The starting design was an antibody Fv modelled against large ribosomal subunit protein bL17 of Borreliella burgdorferi. All structures and binding effects described here were predicted by computer, not measured in a laboratory. Residues are numbered sequentially along each chain.

Target sequence: MKTKLGFNRLSRKSSHRRALLKNMVISFFKHEKISSTKTKLFEVKRFAERLITRAKVDTVHNRRELSKFIHDKHILNKLFTKISPVFRQRSGGYTRMIKLGKRYGDAAEMAILELVEKPLKVE

Starting design: VH: QITLKESGPTLVKPTQTLTLTCTFSGFSLSTSLVGVSWIRQPPGKALEWLALIRSDDDKSNNPSLKSRLTVTKDTSKNQVVLTMTNMDPVDTATYYCARRGPRFTLDYWGQGTLVTVSS VL: DIQMTQSPSSLSTSVGDRVTITCRASQGIILFLAWYQQKPGKAPKLLIYEISKLQSGVASRFSGSGSGTDFTFTISSLQPEDVATYFCQQAYDLPKTFGQGTKLEIK

Predicted starting complex, target first:
Amino acid sequence: MKTKLGFNRLSRKSSHRRALLKNMVISFFKHEKISSTKTKLFEVKRFAERLITRAKVDTVHNRRELSKFIHDKHILNKLFTKISPVFRQRSGGYTRMIKLGKRYGDAAEMAILELVEKPLKVE
Amino acid sequence: QITLKESGPTLVKPTQTLTLTCTFSGFSLSTSLVGVSWIRQPPGKALEWLALIRSDDDKSNNPSLKSRLTVTKDTSKNQVVLTMTNMDPVDTATYYCARRGPRFTLDYWGQGTLVTVSS
Amino acid sequence: DIQMTQSPSSLSTSVGDRVTITCRASQGIILFLAWYQQKPGKAPKLLIYEISKLQSGVASRFSGSGSGTDFTFTISSLQPEDVATYFCQQAYDLPKTFGQGTKLEIK
């Protein structure tokens, strides 16, 4: 991403925003919910739901492809074996957003993003 | 205290439409991860799952009956309604509504209502 | 449709005996297996979910085990109040399907 400093870079993403998004998605899968600004959660929602759909087919190829986005091997395994199986009968709509109202200070719209089904648990 | 109760007609003629209402208490479909399912059991036979409706309007119907089944909800009244068209004597059964819990199980059941379909 | 096949279809044993009922799925269902008890004239009652987890308020003499396609339900010491029909259910694929049931009686 380049602004006036790199002028005329019309990038929709920066490397910083990509890293933040990846970390938020990992945290979301780890904790099964995440609190943030509404605008950030819309991005997390889109990416998380795509990953859930891709993880419905558990192959070496799909694990390799998704590992490029989910660096934590434990969370990647959780996505394939504990999260995606509970959404087998849905083609989308795996998450919901619960509005929390505005934050003090900057009045940003806050929300919680959560899974609509509880993941399986390992014994 | 979670309870569910089925209400509606107990006798229906062939080709008529059955409408059953499930009234529940002790939980809500407005904010929860739970849902309400409909299940039937012909006398002396196995249970057959019919439908599910959840708070997020996720709906699913048994594919063998999907064109005949409609499920709707009224969250403010804690009610779910099953409509089943073109009834036939083979549809004679006890009809139950049950809560679908967060573990995909039917953890609380209504008492059931016997619906007889005969001419 | 995933077919759930129970064995035996009926069983008669004595109070205090160990009871074993089996359930086989026509394909793997991961952890999406539950067991229900139904007494005559009553609605079913959930006993066990996720193969082996006991529902709250259910006596510890009930247990479940298995994996893949083969599952077992056990009553460690049969009590008079356990006279009922027992059935398994898969919730892995639609339609959700039940076993045909096992009628348990006391001799």
């Amino acid at each position: 991403m380049k602004t006036k400093l790199g002028f005329n870079r019309l990038s929709r993403k920066s490397s910083h925003r990509r890293a933040l998004l990846k970390n938020m998605v990992i945290s979301f899968f780890k904790h099964e919910k995440i609190s943030s600004t509404k605008t950030k959660l819309f991005e997390v929602k889109r990416f998380a739901e795509r990953l859930i759909t891709r993880a419905k087919v558990d192959t070496v190829h799909n694990r390799r492809e998704l590992s490029k986005f989910i660096h934590d091997k434990h969370i990647l395994n959780k996505l394939f074996t504990k999260i995606s199986p509970v959404f087998r009968q849905r083609s989308g709509g795996y998450t919901r957003m619960i509005k929390l109202g505005k934050r003090y200070g900057d009045a940003a719209e806050m929300a919680i993003l959560e899974l609509v089904e509880k993941p399986l648990k390992v014994e | 205290q979670i309870t569910l109760k089925e209400s509606g007609p107990t006798l229906v003629k062939p080709t008529q439409t059955l409408t059953l209402t499930c009234t529940f208490s002790g939980f809500s479909l407005s904010t929860s991860l739970v849902g309400v399912s409909w299940i039937r059991q012909p006398p002396g036979k196995a249970l057959e799952w019919l439908a599910l409706i959840r708070s997020d309007d996720d709906k699913s119907n048994n594919p063998s009956l999907k064109s005949r089944l409609t499920v709707t909800k009224d969250t403010s009244k804690n009610q779910v309604v099953l409509t089943m068209t073109n009834m036939d004597p083979v549809d004679t059964a006890t009809y139950y509504c049950a809560r679908r819990g967060p573990r995909f199980t039917l953890d609380y059941w209504g008492q059931g209502t016997l619906v007889t379909v005969s001419s | 449709d995933i077919q759930m096949t129970q064995s035996p279809s009926s069983l008669s044993t004595s109070v205090g005996d160990r009871v074993t009922i089996t359930c086989r799925a026509s394909q793997g269902i991961i952890l999406f297996l539950a067991w229900y008890q139904q007494k005559p004239g009553k609605a079913p009652k959930l006993l066990i979910y996720e193969i082996s987890k006991l529902q709250s308020g259910v006596a510890s003499r009930f247990s479940g085990s298995g994996s893949g396609t083969d599952f077992t339900f056990t009553i460690s010491s049969l009590q008079p109040e356990d006279v009922a029909t027992y059935f398994c259910q898969q919730a892995y694929d639609l339609p959700k399907t039940f076993g045909q049931g096992t009628k348990l009686e006391i001799k």

The light chain lay against the target's helical Pro85 and Val86 and loop residues Arg88, Gln89 and Leu120. The heavy chain formed salt bridges with target Arg90 and Glu117 and rested against Val86 and Lys118. This design was the first baseline.

## Variant 1: heavy-chain 104

Tyrosine went in place of heavy-chain Phe104, a CDR-H3 residue lying against target Val86 and Glu117. The variant was predicted to bind far worse and had no reliable pose. The added hydroxyl may have lacked a suitable partner in these surroundings.

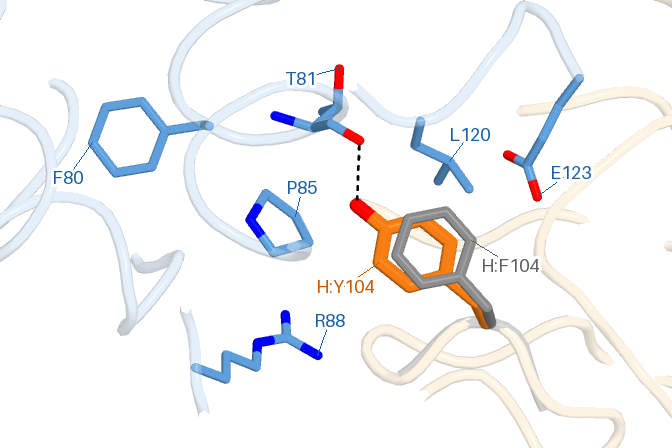
Tyrosine (orange) in place of heavy-chain Phe104 (gray, baseline overlaid), with target Pro85, Arg88 and Leu120 (blue). The close-ups each come from a single predicted structure, whose polar contacts are dashed; the text follows the consensus of the predictions, so the two can differ.

## Variant 2: heavy-chain 33 and 103, light-chain 94

This variant had valine in place of heavy-chain Leu33, glutamine in place of heavy-chain Arg103 and glutamine in place of light-chain Leu94. The leucines had contacted target Lys118 and Gln89, respectively, while the arginine grazed Lys118, Pro119 and Lys121.

The combination was computed to be probably unfavorable. The antibody sat differently, with heavy-chain Gln103 hydrogen-bonded to target Arg88 and light-chain Gln94 against target Val122. No single swap could be blamed.

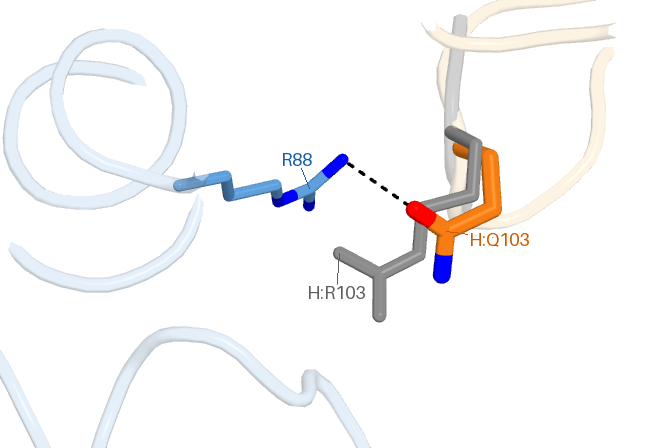
Glutamine in place of heavy-chain Arg103, baseline overlaid, with target Arg88.

## Variant 3: heavy-chain 104, light-chain 30

Tyrosine in place of heavy-chain Phe104 was paired with tryptophan in place of light-chain Ile30, which touched target Pro85 from CDR-L1. The pair scored far below the baseline and could not be placed reliably. The larger light-chain residue evidently did not rescue the tyrosine.

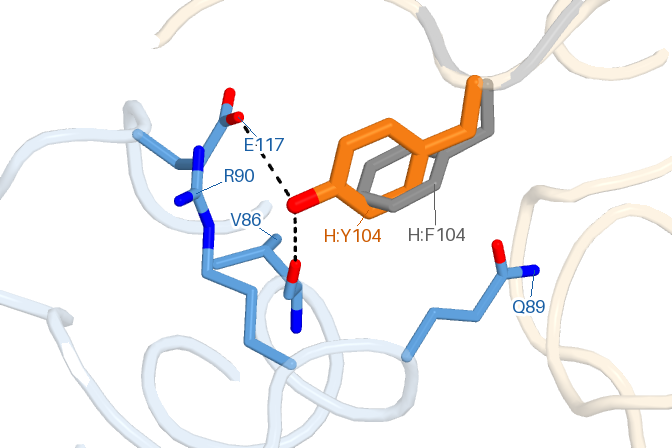
Tyrosine in place of heavy-chain Phe104, baseline overlaid, with target Val86, Gln89 and Glu117.

## Variant 4: heavy-chain 104, light-chain 30 and 96

Tyrosine in place of heavy-chain Phe104 and tryptophan in place of light-chain Ile30 were joined by histidine in place of light-chain Lys96, a CDR-L3 residue that only brushed target Gln89. This variant was predicted to bind better and became the baseline.

The histidine and tyrosine both packed against target Gln89, with hydrogen bonds from histidine to Gln89 and from tyrosine to Glu117. The tryptophan covered target Thr81, Pro85 and Leu120, while light-chain Phe32 lost contact with Pro85. Only the histidine distinguished this from variant 3, so it made the difference in this combination, perhaps by holding Gln89 where the tyrosine could fit beside it.

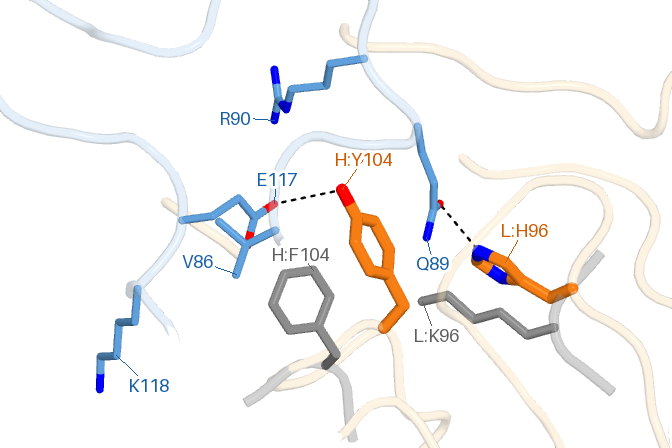
Tyrosine in place of heavy-chain Phe104 and histidine in place of light-chain Lys96, with target Gln89 and Glu117.

## Variant 5: heavy-chain 32

Aspartate went in place of heavy-chain Ser32, a CDR-H1 residue without a consistent target contact. The swap was predicted to be neutral and was not kept. The aspartate found no lasting partner either. Nearby changes may have cancelled out: heavy-chain Arg54, for example, gained packing against target Arg90 but lost its salt bridge to Glu117.

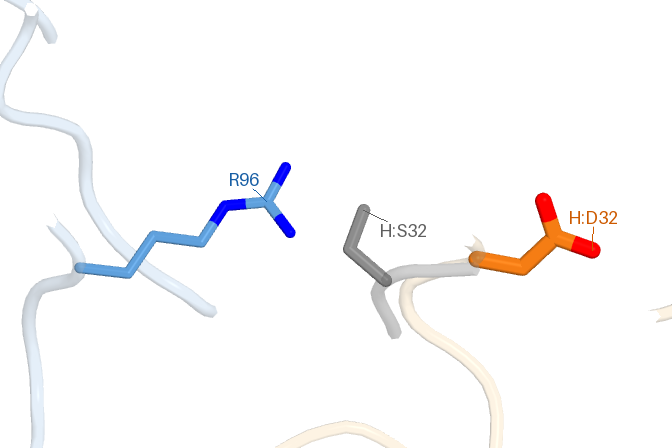
Aspartate in place of heavy-chain Ser32, with target Arg96.

## Variant 6: heavy-chain 58 and 103

The heavy chain received glutamine in place of Asp58 and aspartate in place of Arg103. Asp58 had formed a salt bridge with target Arg90, and Arg103 by now hydrogen-bonded to the backbone of target Lys118 and Pro119.

The pair was computed to be strongly unfavorable, with no dependable pose. Aspartate cannot donate hydrogen bonds as arginine does, a plausible cause, although the two swaps were not separated.

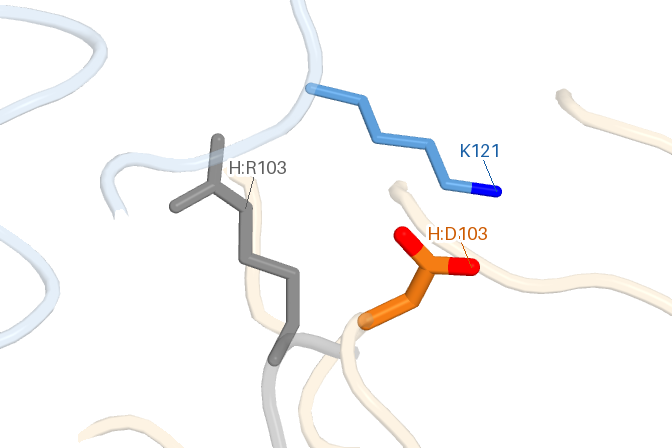
Aspartate in place of heavy-chain Arg103, baseline overlaid, with target Lys121.

## Variant 7: heavy-chain 105, light-chain 93

Serine went in place of heavy-chain Thr105, which had no persistent target contact, and glutamate in place of light-chain Asp93, which packed against target Arg88 in a salt bridge. The variant scored above the baseline, and both swaps were carried forward.

The contacts were unchanged and did not explain the gain. The longer glutamate may have reached Arg88 more comfortably, or serine may have eased the shape of CDR-H3.

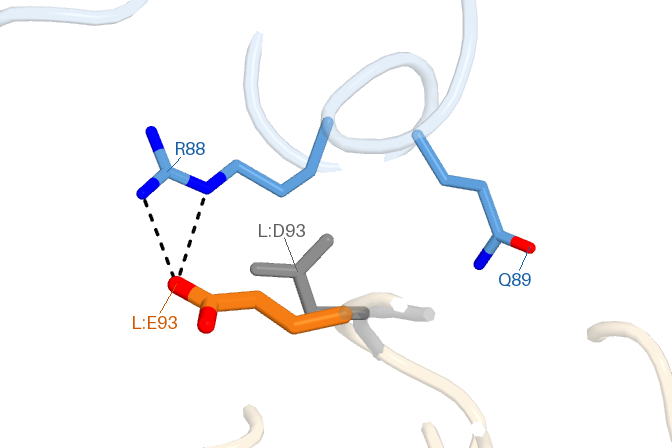
Glutamate in place of light-chain Asp93, with target Arg88 and Gln89.

## Variant 8: heavy-chain 32 and 103, light-chain 92

The heavy chain took leucine in place of Ser32, still unengaged, and glutamate in place of Arg103, which held the target backbone. Threonine also went in place of light-chain Tyr92, which lay against target Pro85 and Arg88 and made a backbone hydrogen bond to Gln89.

Together they were predicted to be highly deleterious, and no clear pose emerged. Losing the arginine's hydrogen bonds or the tyrosine's broad ring could each have contributed.

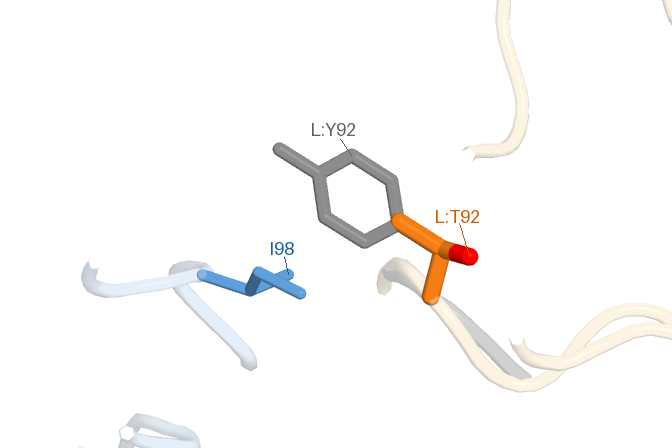
Threonine in place of light-chain Tyr92, baseline overlaid, with target Ile98.

## Variant 9: heavy-chain 58

Glycine went in place of heavy-chain Asp58 in CDR-H2, which in this baseline only skimmed target Arg90. The swap was computed to be favorable and joined the baseline.

Glycine made no consistent contact, and heavy-chain Arg100 came close to the like-charged target Arg90, so the contacts offered no explanation. Glycine's backbone freedom may have let the loop settle better.

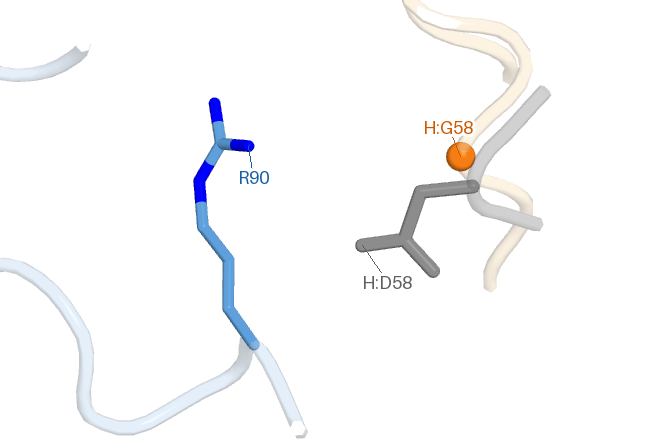
Glycine in place of heavy-chain Asp58, with target Arg90.

## Variant 10: light-chain 94

Phenylalanine went in place of light-chain Leu94, which rested on target Gln89. This variant scored far below the baseline. The ring still touched Gln89, but heavy-chain Tyr104 lost its hydrogen bond to target Glu117. Extra bulk may have disturbed the side chains clustered around Gln89.

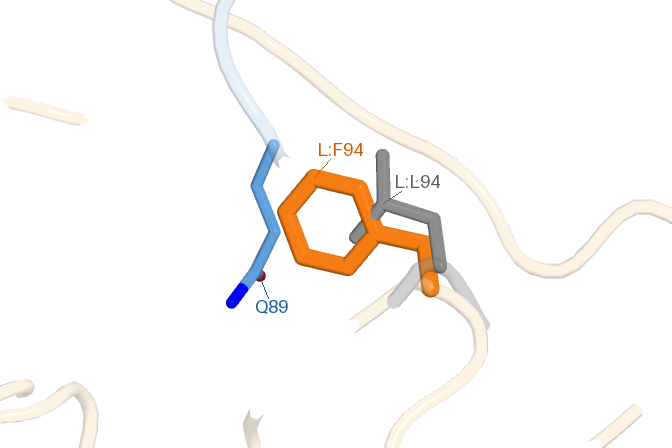
Phenylalanine in place of light-chain Leu94, with target Gln89.

## Variant 11: heavy-chain 104, light-chain 91

Phenylalanine returned in place of heavy-chain Tyr104, the partner of target Gln89 and Glu117. Serine went in place of light-chain Ala91, whose backbone hydrogen-bonded to Gln89.

The variant was predicted to bind far worse, and its placement was uncertain. The tyrosine hydroxyl, unhelpful in variant 1, may have become important alongside light-chain His96, though the serine could also have been responsible.

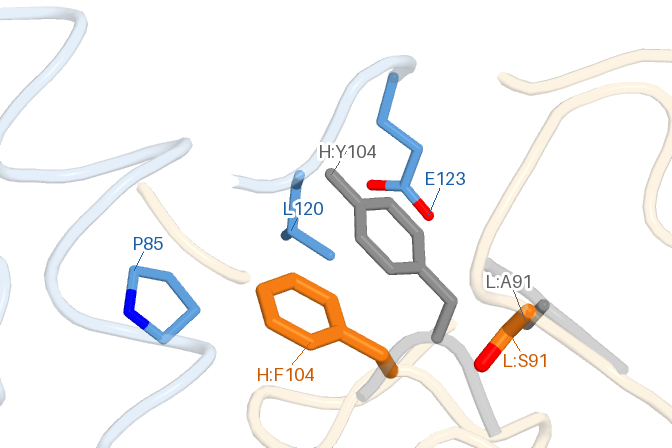
Phenylalanine in place of heavy-chain Tyr104 and serine in place of light-chain Ala91, baseline overlaid, with target Pro85, Leu120 and Glu123.

## Variant 12: heavy-chain 100 and 104

The heavy chain received tyrosine in place of Arg100 and histidine in place of Tyr104. Both old residues engaged target Glu117, through a salt bridge and a hydrogen bond, respectively. The pair was predicted to be strongly deleterious and yielded no trustworthy pose, possibly because that carboxylate lost two partners at once.

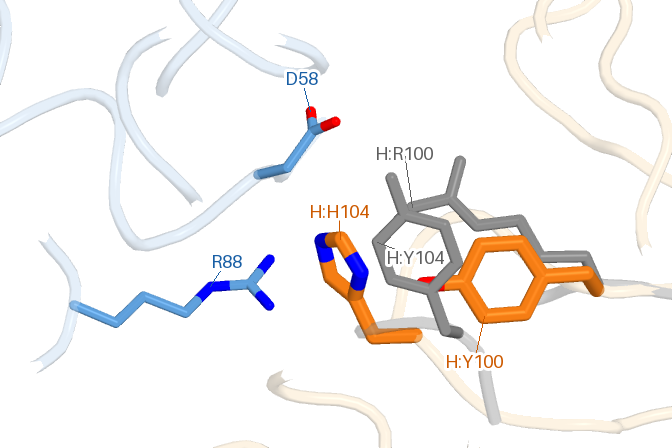
Tyrosine and histidine in place of heavy-chain Arg100 and Tyr104, baseline overlaid, with target Asp58 and Arg88.

## Variant 13: light-chain 30, 32 and 92

The light chain took methionine in place of Trp30, tryptophan in place of Phe32 and isoleucine in place of Tyr92. Together the old rings had covered target Thr81, Pro85, Val86, Arg88 and Leu120.

The variant scored far below the baseline, without a settled pose. All the replacements were hydrophobic, which suggested that shape mattered as well as nonpolar character.

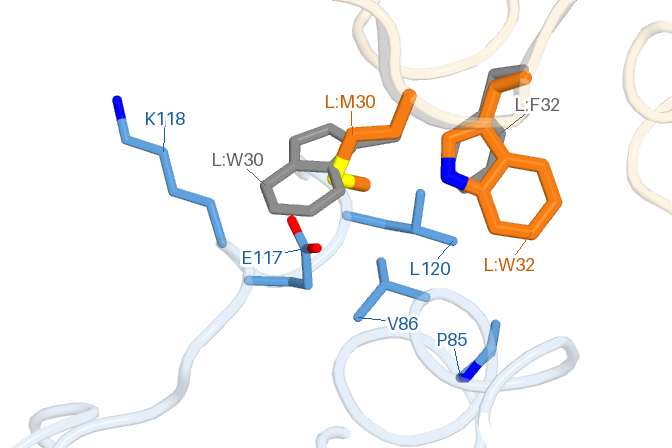
Methionine and tryptophan in place of light-chain Trp30 and Phe32, baseline overlaid, with target Pro85, Val86 and Leu120.

## Variant 14: heavy-chain 103

Asparagine went in place of heavy-chain Arg103, which bonded to the backbone of target Lys118 and Pro119. The swap was computed to be highly unfavorable and left the pose unresolved. Asparagine can donate hydrogen bonds, but it probably lacked the necessary reach or charge.

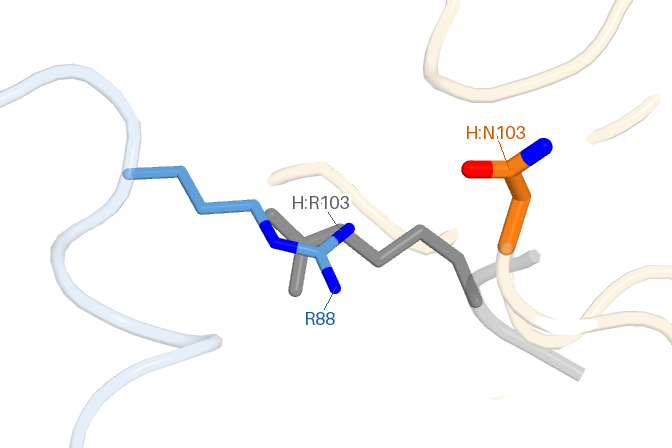
Asparagine in place of heavy-chain Arg103, baseline overlaid, with target Arg88.

## Variant 15: heavy-chain 103, light-chain 30 and 92

This variant combined serine in place of heavy-chain Arg103, isoleucine in place of light-chain Trp30 and arginine in place of light-chain Tyr92. The old arginine held the target backbone, and both rings touched target Pro85.

It was predicted to bind far worse, with no credible pose. Lost hydrogen bonds, reduced packing and a new positive charge near target Arg88 were all possible causes.

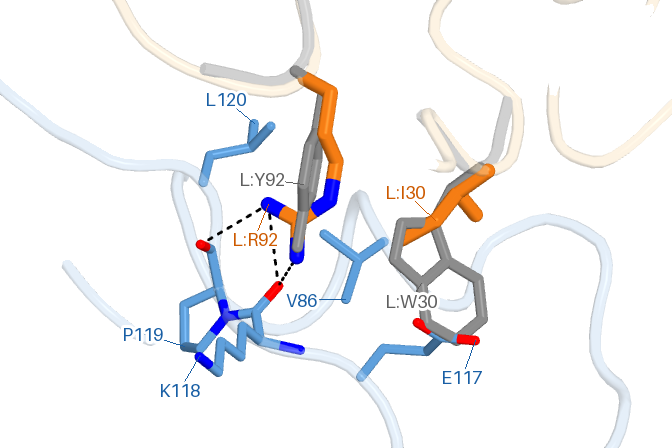
Isoleucine and arginine in place of light-chain Trp30 and Tyr92, baseline overlaid, with target Val86, Glu117 and Leu120.

## Variant 16: heavy-chain 103

Histidine was tried in place of heavy-chain Arg103, opposite the backbone of target Lys118 and Pro119. It scored far below the baseline, and the antibody could not be positioned with confidence. Shorter and mostly uncharged, histidine likely shared asparagine's limitations.

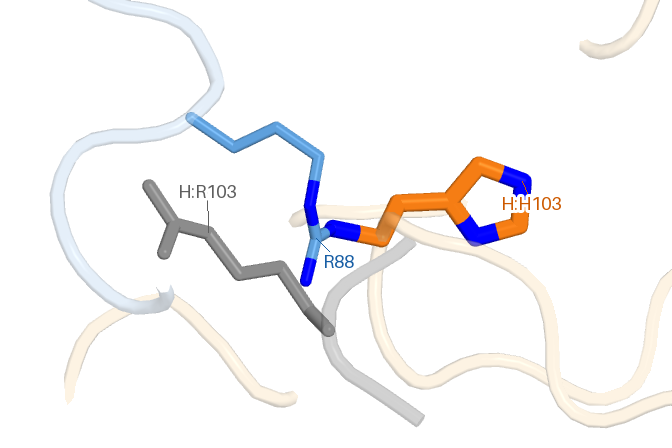
Histidine in place of heavy-chain Arg103, baseline overlaid, with target Arg88.

## Variant 17: heavy-chain 103 and 104

The heavy chain took phenylalanine in place of Arg103 and glutamine in place of Tyr104, neighbours that together contacted target Gln89 and Glu117 through Pro119. The pair was computed to be very unfavorable, and no firm pose was found. Phenylalanine's side chain offers no hydrogen-bond donor and glutamine has no ring, so either swap may have been costly.

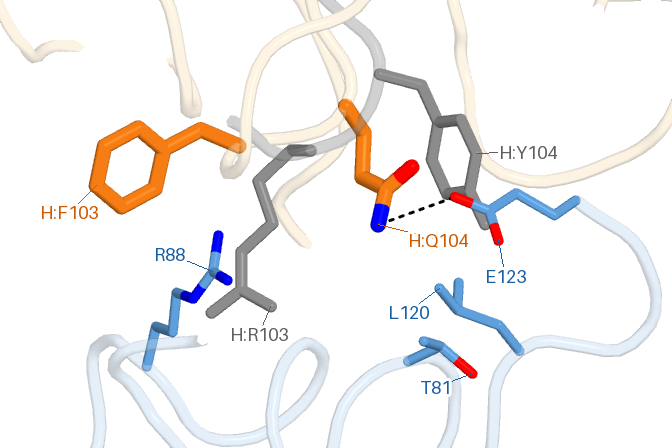
Phenylalanine and glutamine in place of heavy-chain Arg103 and Tyr104, baseline overlaid, with target Thr81, Arg88 and Leu120.

## Variant 18: light-chain 92 and 94

Arginine went in place of both light-chain Tyr92 and Leu94, which together lay against target Pro85, Arg88 and Gln89. The variant was predicted to bind far worse and lacked a convincing pose. Besides altering the packing, the added positive charges may have been repelled by target Arg88 and Arg90.

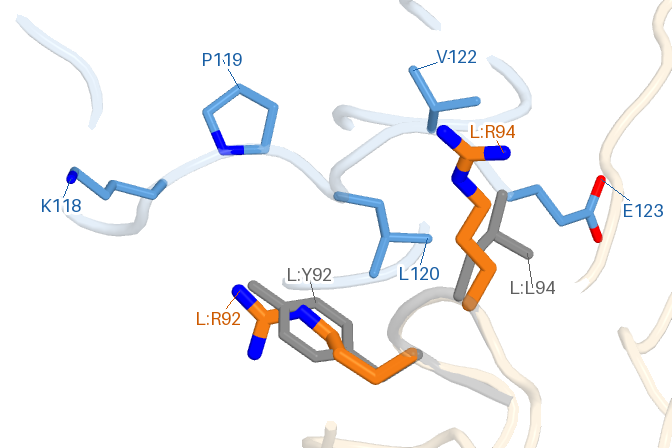
Arginine in place of light-chain Tyr92 and Leu94, baseline overlaid, with target Lys118, Leu120 and Glu123.

## The resulting design

Variant 9 was the best overall and was predicted to bind far better than the start, with moderate confidence in its modelled interface. It carried heavy-chain Gly58, Tyr104 and Ser105, and light-chain Trp30, Glu93 and His96.

Final design: VH: QITLKESGPTLVKPTQTLTLTCTFSGFSLSTSLVGVSWIRQPPGKALEWLALIRSDDGKSNNPSLKSRLTVTKDTSKNQVVLTMTNMDPVDTATYYCARRGPRYSLDYWGQGTLVTVSS VL: DIQMTQSPSSLSTSVGDRVTITCRASQGIWLFLAWYQQKPGKAPKLLIYEISKLQSGVASRFSGSGSGTDFTFTISSLQPEDVATYFCQQAYELPHTFGQGTKLEIK

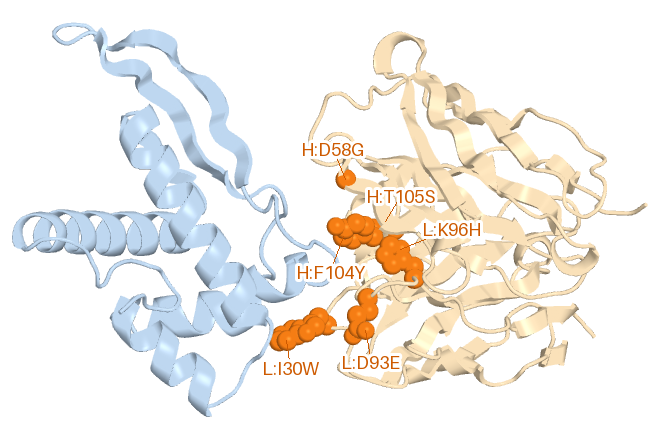
The whole final complex, with the target pale blue, the binder pale orange and side chains that differ from the start as orange spheres.

The predictions favored aromatic light-chain residues at 30, 32 and 92 over the target surface around Pro85, Val86 and Leu120, and an acidic residue at light-chain 93 facing target Arg88. Around target Gln89, they favored light-chain His96 together with heavy-chain Tyr104, and leucine over phenylalanine at light-chain 94. Heavy-chain Arg100 and Tyr104 supplied hydrogen-bond donors to target Glu117, while the long, charged heavy-chain Arg103 reached the backbone of target Lys118 and Pro119. Heavy-chain 58 did better with glycine than with aspartate.

Single swaps argued against shortening heavy-chain Arg103, putting a bulky ring at light-chain 94, or introducing heavy-chain Tyr104 on its own. Combined swaps suggested, less directly, that a binder should also avoid reshaping the light-chain aromatic cluster, stripping target Glu117 of its partners, or adding positive charge near target Arg88.